# Fitting a minibinder to the helices of a DUF4404 protein

A lone phenylalanine sits in a mostly helical patch of our target, a DUF4404 domain-containing protein from a Chthoniobacterales bacterium. Its ring shares the site with leucines, a valine and a threonine, along with a charged glutamate and arginine.

The target sequence, which may be one domain of the protein: MRSIRRTEARSPTTMIEDRIEVIESTLVQAQNIPGDRKAELLKLVAELRSEVRKLAETHRDEASSIASFAEVSAHEVSRSQKNTQLAETALHGLHLSVQGLEESHPVIVGIVNRFATALSNMGL

The starting design, a 68-residue minibinder: MSRRSRRAMIRLLKSQLREVKNNSDGDGDDDDDDDNEEIIRRYYDFLKAVAGDDPELLALILDDDDDD

Folding the sequences together gives this model.
């Protein structure tokens, strides 16, 4: 019974924040997004980061799902050669990730819906 | 997202992945498989994102015989 191993198990909150940073970096670096659209998406990512962090305090699995589907959605939509089937499935998953939160967490539901719509408008 | 919804999404993605693999077998010579392998890899990345840290869902991804 020696030292507690500080094994680097990622905390769920750290994983969620890491995914949000990947989304932001992906959108910043994307070359196929017009500048005004990119600015809109980045504002939505900042709002998403704030609301997902709050949600994770009480609904960690839901917050993790939102971050994961948002990351995949942004990644596939930002590619020049999109896999349309995968991108559509990822956006579907993003909508499902907020199902059931409409009454208890309307702010994040609204942000996720706007983010998904903005991504979809980029060529799906 | 509930575990039940995640399981349904994993099954959907596995079905799409199976279709991608079938088109590769019926359509391609070996020389053009690089794009297919990248698409297949992305499906597995997404499957892992859906499963998260849930060991039951992770096992569902790996179970090739679950379709009986």
């Amino acid at each position: 019974m020696r030292s507690i191993r500080r094994t680097e198990a990622r905390s769920p909150t750290t994983m969620i924040e890491d995914r949000i940073e990947v989304i932001e970096s992906t959108l910043v670096q994307a070359q196929n997004i017009p500048g005004d659209r990119k600015a809109e998406l980045l504002k939505l990512v900042a709002e998403l980061r704030s609301e997902v962090r709050k949600l994770a305090e009480t609904h960690r699995d839901e917050a993790s799902s939102i971050a994961s589907f948002a990351e995949v959605s942004a990644h596939e939509v930002s590619r020049s050669q999109k896999n349309t089937q995968l991108a559509e499935t990822a956006l579907h998953g993003l909508h499902l990730s907020v199902q059931g939160l409409e009454e208890s967490h309307p702010v994040i539901v609204g942000i996720v819906n706007r983010f998904a719509t903005a991504l979809s408008n980029m060529g799906l | 997202m509930s575990r039940r919804s995640r399981r349904a999404m994993i099954r959907l993605l596995k079905s799409q992945l199976r279709e991608v693999k079938n088109n590769s077998d019926g359509d391609g010579d070996d020389d053009d498989d690089d794009d297919n392998e990248e698409i297949i890899r992305r499906y597995y990345d997404f499957l892992k994102a859906v499963a998260g840290d849930d060991p039951e869902l992770l096992a569902l991804i790996l179970d090739d015989d679950d379709d009986d």

All structures and outcomes here are computed predictions, and none has been checked in the lab.

At the start, the binder's loop residue M1 rests on target L96. Along the binder's first helix, M9, L13 and Q16 meet target H92, T89 and Q85 respectively, and Q16 also hydrogen-bonds to T89. On its second helix, Y43 lies against target L86, V50 touches the phenylalanine, F69, and F46 spans target F69, V72, L86, T89 and A90.

In each round, a script mutates the best binder so far, called the reference, and the variant is compared with it.

## Round 1: Y43G+A49V+V50L

Y43G+A49V+V50L is predicted to weaken binding. In the reference, these second-helix positions cover target L86, graze S68 and touch F69, respectively, but the variant cannot be placed reliably. Glycine removes the ring over L86 and tends to loosen helices, making it a plausible but unproven cause. The starting design remains the reference.

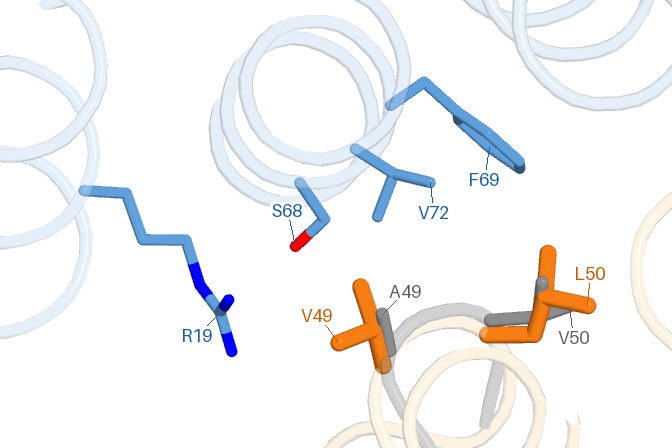
A49V and V50L overlaid on the reference pose, with old side chains in gray, new ones in orange and target R19, S68, F69 and V72 in blue. The close-ups each come from a single predicted structure, whose polar contacts are dashed; only those that persist from model to model count as bonds in the text.

## Round 2: R6Y+L13F+V50I

With R6Y+L13F+V50I, predicted binding is weaker. Beforehand, binder R6 only brushes target S65, while L13 and V50 sit against target T89 and F69. The variant has no dependable bound structure. Extra bulk at 13 or 50 may crowd existing contacts, though the effects cannot be separated. All three mutations are dropped.

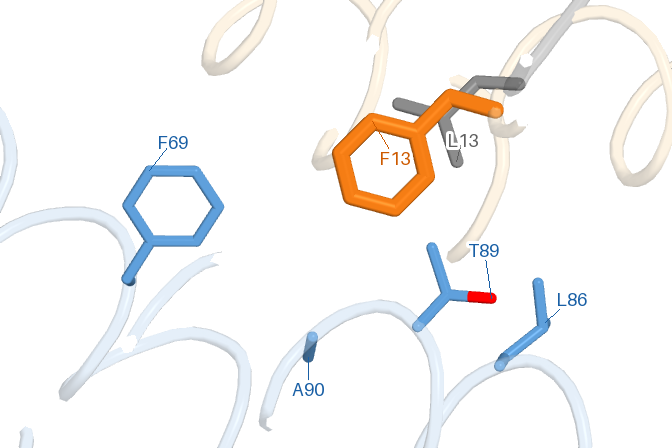
L13F beside target F69, L86, T89 and A90.

## Round 3: L13R

L13R is expected to hurt binding and is not kept. The first-helix leucine rests against target T89, and with arginine the binder's placement becomes uncertain. Leucine can pair with threonine's methyl group, so a long, charged replacement probably suits this spot less well.

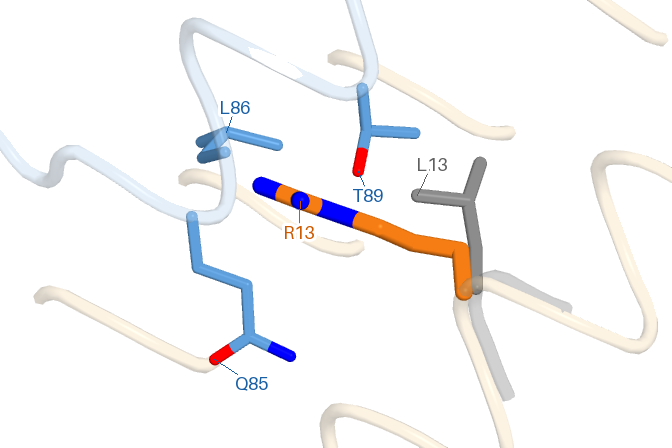
L13R superimposed on the reference pose, near target Q85, L86 and T89.

## Round 4: M9F+D35N+E38D

M9F+D35N+E38D is predicted to strengthen binding, and the variant becomes the reference. Where binder M9 leans on target H92, F9 reaches F69, T89, G93 and L96. Glycine has no side chain, so target G93 plausibly leaves a hollow for a flat ring.

On the binder's second helix, D38 forms a salt bridge with target R79, which E38 hardly reaches. Position 35 has no lasting contact either way. Packing against target T89 also shifts from binder L13 to Q16. Both the ring and the salt bridge could contribute to the gain.

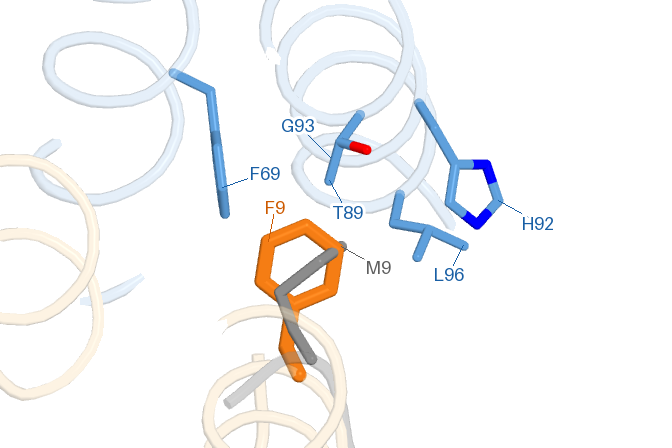
M9F among target F69, T89, H92, G93 and L96.

## Round 5: L13N+Q16Y+N35S

Predicted binding is much weaker with L13N+Q16Y+N35S, so the reference stands. There, binder Q16 lies against target Q85 and hydrogen-bonds to T89, L13 skims T89, and N35 has no steady partner. No trustworthy pose emerges for the variant. Tyrosine may be too large to reproduce the hydrogen bond, and asparagine is a poorer helix former than leucine.

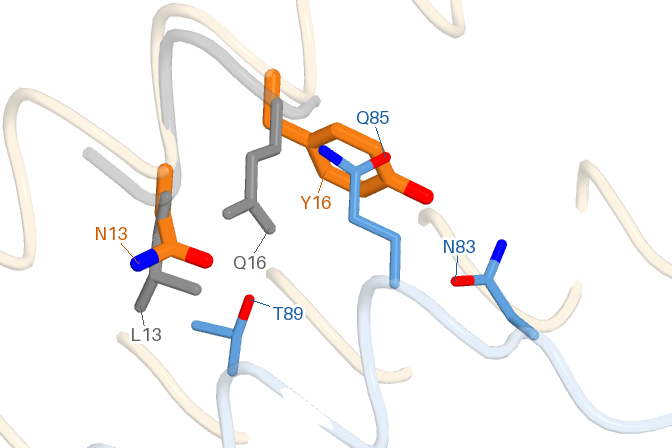
Q16Y and L13N laid over the reference pose, with target N83, Q85 and T89.

## Round 6: Q16Y+D38A+Y43L

Q16Y+D38A+Y43L is predicted to be strongly deleterious and is discarded. It replaces the binder's hydrogen-bond partner for target T89, its countercharge for R79 and its ring over L86, leaving the complex unresolved. Q16Y now appears in two large predicted losses, but always in company, so the blame stays uncertain.

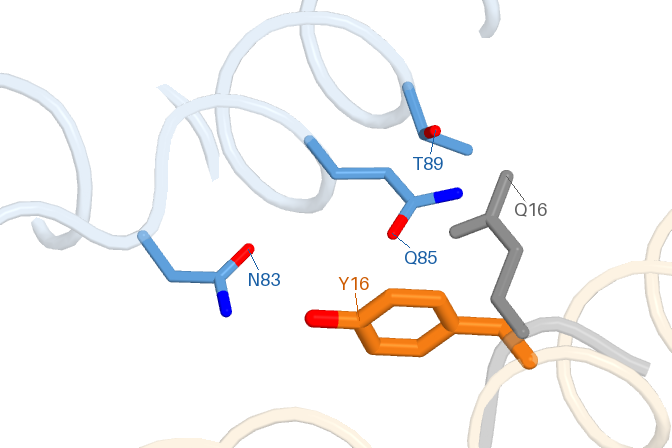
Q16Y overlaid on the reference pose, near target N83, Q85 and T89.

## Round 7: A49I

A49I is expected to help binding and is carried forward. Alanine on the binder's second helix scarcely reaches target S68, whereas isoleucine settles against V72. The larger hydrophobic side chain probably fills space that alanine leaves open. Even this single mutation has effects further away: binder R42 gains packing against target R79, while binder D38 loses its salt bridge to it.

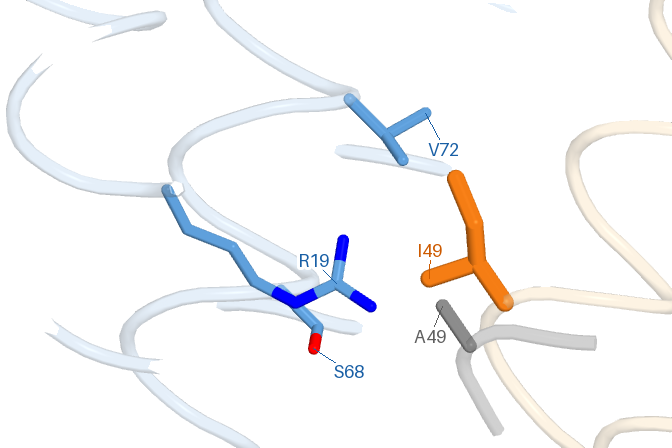
A49I with target R19, S68 and V72.

## Round 8: F9W

F9W is predicted to weaken binding sharply. Tryptophan keeps the contacts with target T89 and G93 and picks up H92, but gives up F69 and L96. The double ring seems to fit the space over G93 differently, at the cost of its most hydrophobic partners. The binder keeps F9.

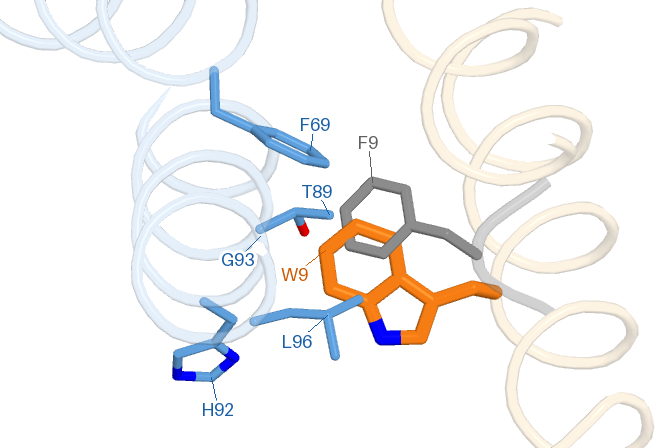
F9W amid target F69, T89, H92, G93 and L96.

## Round 9: I39L+Y43Q+I49V

I39L+Y43Q+I49V is predicted to be very harmful, and the reference is unchanged. The original second-helix residues meet target N83, L86 and V72, respectively, while the variant's contacts cannot be read with confidence. A polar glutamine at 43 and a shorter valine at 49 may both reduce hydrophobic coverage.

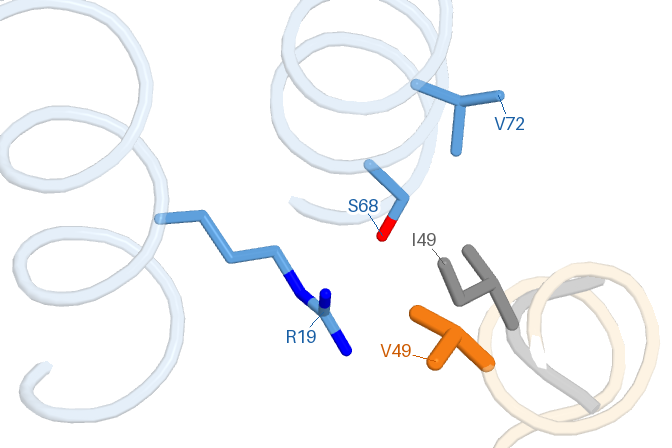
I49V superimposed on the reference pose, beside target R19, S68 and V72.

## Round 10: Q16E+R42S+F46L

Predicted binding is stronger with Q16E+R42S+F46L, which becomes the reference. Binder R42 has a salt bridge to target E76 and a hydrogen bond to the Q81 backbone, but it also presses its positive charge against target R79. The small, neutral S42 hydrogen-bonds to both E76 and R79 and touches L86, plausibly relieving that repulsion.

Binder L46 retains target F69, V72 and A90 while letting go of L86 and T89, and E16 preserves the glutamine's contacts. Elsewhere, binder I39 gains target L86, and target F69 gains binder I49 but loses M1. Smaller side chains may let the second helix settle differently, though no single mutation can take the credit.

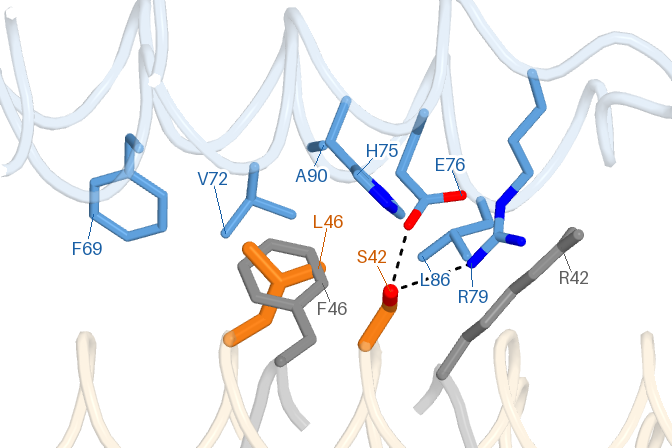
F46L and R42S with target F69, V72, H75, E76, R79, L86 and A90.

## Round 11: M1F+E16H+V50L

M1F+E16H+V50L is expected to hurt binding badly and is set aside. In the reference, binder M1 touches target L96, E16 hydrogen-bonds to T89 and V50 meets F69. The variant lacks a reliable pose, so its contacts offer no explanation. Every enlargement of V50 so far accompanies a predicted loss, always alongside other mutations.

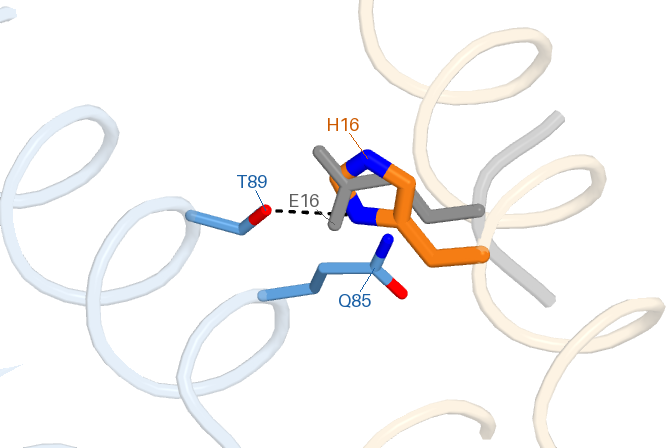
E16H next to target Q85 and T89.

## Round 12: V20L+D33E+D45A

V20L+D33E+D45A is predicted to be neutral, so the reference stays. Binder V20 and D45 only graze target N83 and V72, and D33 has no stable contact. None of the replacements engages the target steadily, which suggests these positions are peripheral.

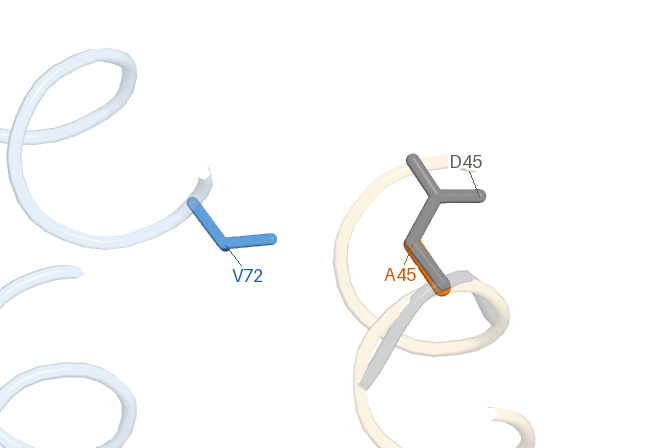
D45A near target V72.

## Round 13: D45A

On its own, D45A is predicted to be harmless, with no gain to carry forward. The faint contact with target V72 disappears. An aspartate has little to offer a valine, so there is probably little to lose.

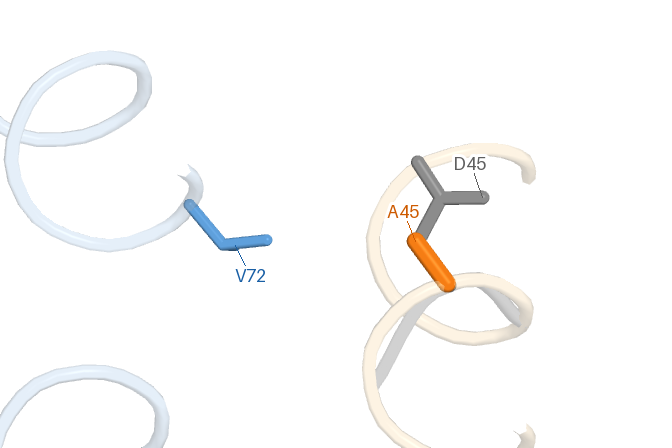
The single mutation D45A beside target V72.

## Round 14: V20L

V20L leaves predicted binding about the same and is not adopted. Leucine on the first helix skims target N83 just as valine does, while binder S42 loses its packing against target L86. Together with round 13, this argues against large opposing effects hiding in round 12.

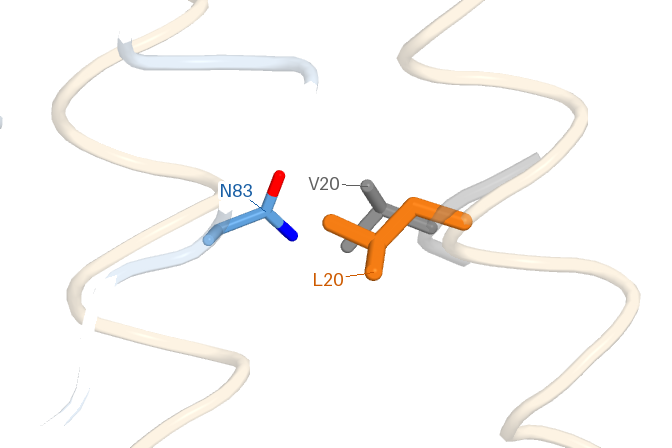
V20L alongside target N83.

## Round 15: L13E+D45S+L46R

L13E+D45S+L46R is predicted to weaken binding greatly and is rejected. Binder L13 and D45 make only glancing contacts, but L46 nestles among target F69, V72 and A90. The variant finds no convincing placement. Burying arginine in that nonpolar patch is a likely cost, and round 3 suggests that a charge at 13 could add to it.

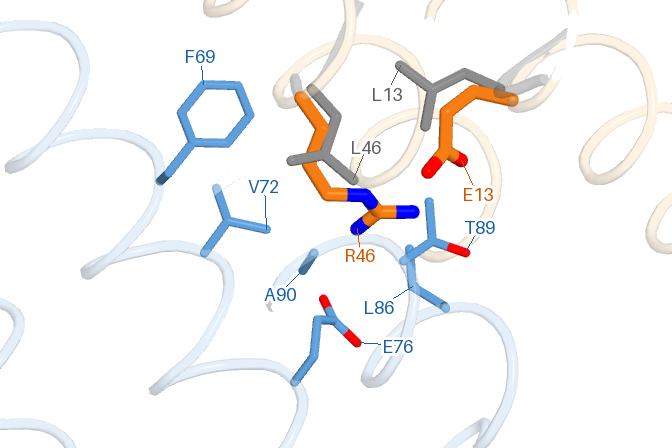
L46R and L13E laid over the reference pose, with target F69, V72, E76, L86, T89 and A90.

## Round 16: E16Q

The reversion E16Q is predicted to be neutral, and E16 stays. Both side chains lie against target Q85 and T89 and hydrogen-bond to T89, so shape and hydrogen bonding appear to matter more than charge. By inference, the gain in round 10 comes from R42S, F46L or both.

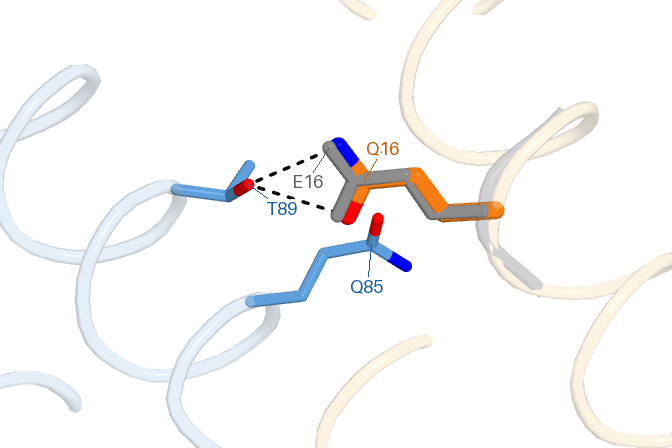
E16Q with target Q85 and T89.

## Round 17: S42W

With S42W, predicted binding is far weaker. The binder's serine hydrogen-bonds to target E76 and R79 and touches L86, whereas the tryptophan variant has no well-defined position on the target. Its bulky ring probably cannot fit this polar junction or link the two charged residues. S42 is retained.

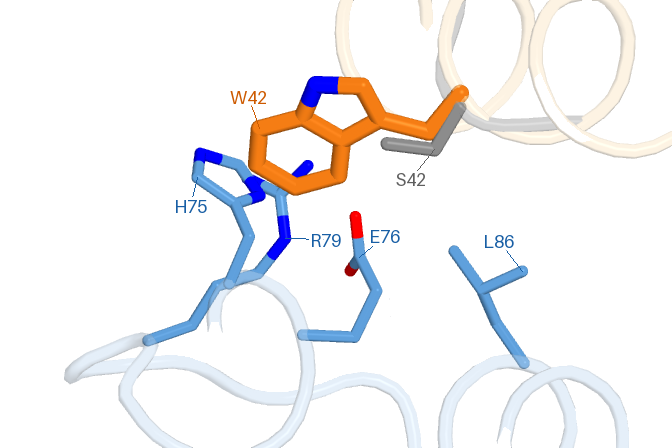
S42W overlaid on the reference pose, among target H75, E76, R79 and L86.

## The final design

The best design overall comes from round 10 and carries M9F+Q16E+D35N+E38D+R42S+F46L+A49I. Its predicted binding is much stronger than the starting design's, and its interface is modelled with confidence.

Its sequence: MSRRSRRAFIRLLKSELREVKNNSDGDGDDDDDDNNEDIIRSYYDLLKIVAGDDPELLALILDDDDDD

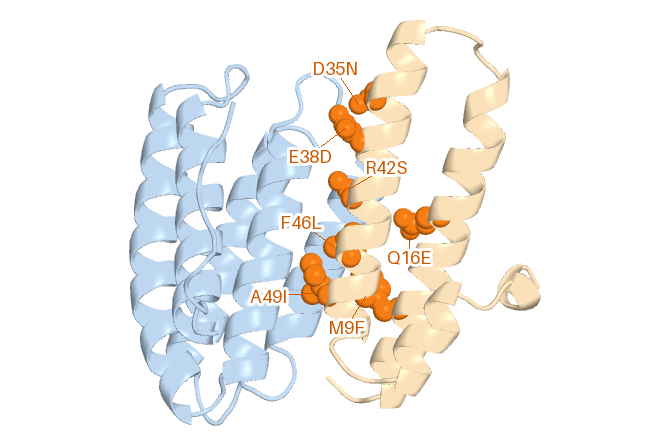
The final complex, with the target in pale blue, the binder in pale orange and side chains that differ from the start as orange spheres.

## What this target wants from a binder

The predictions favor well-fitted hydrophobic side chains around target F69, supplied by binder F9, L46, I49 and V50. Single mutations support phenylalanine over tryptophan at 9, facing target G93, and isoleucine over alanine at 49. Binder I39 and Y43 extend the nonpolar cover to target L86, and M1 covers target L96.

At the polar contacts, they favor glutamate or glutamine at binder position 16 to hydrogen-bond with target T89, and a small, neutral serine at 42 between target E76 and R79. Binder D38 again forms a salt bridge with R79 in the final model, although its own contribution is never isolated. Binder positions 20, 33 and 45 tolerate the changes tried.

The clearest things to avoid in the binder are tryptophan at 9 or 42 and arginine at 13. With less certainty, because the evidence comes from combined mutations, the predictions also disfavor a charge at 46, a ring at 16, replacing Y43 and enlarging V50.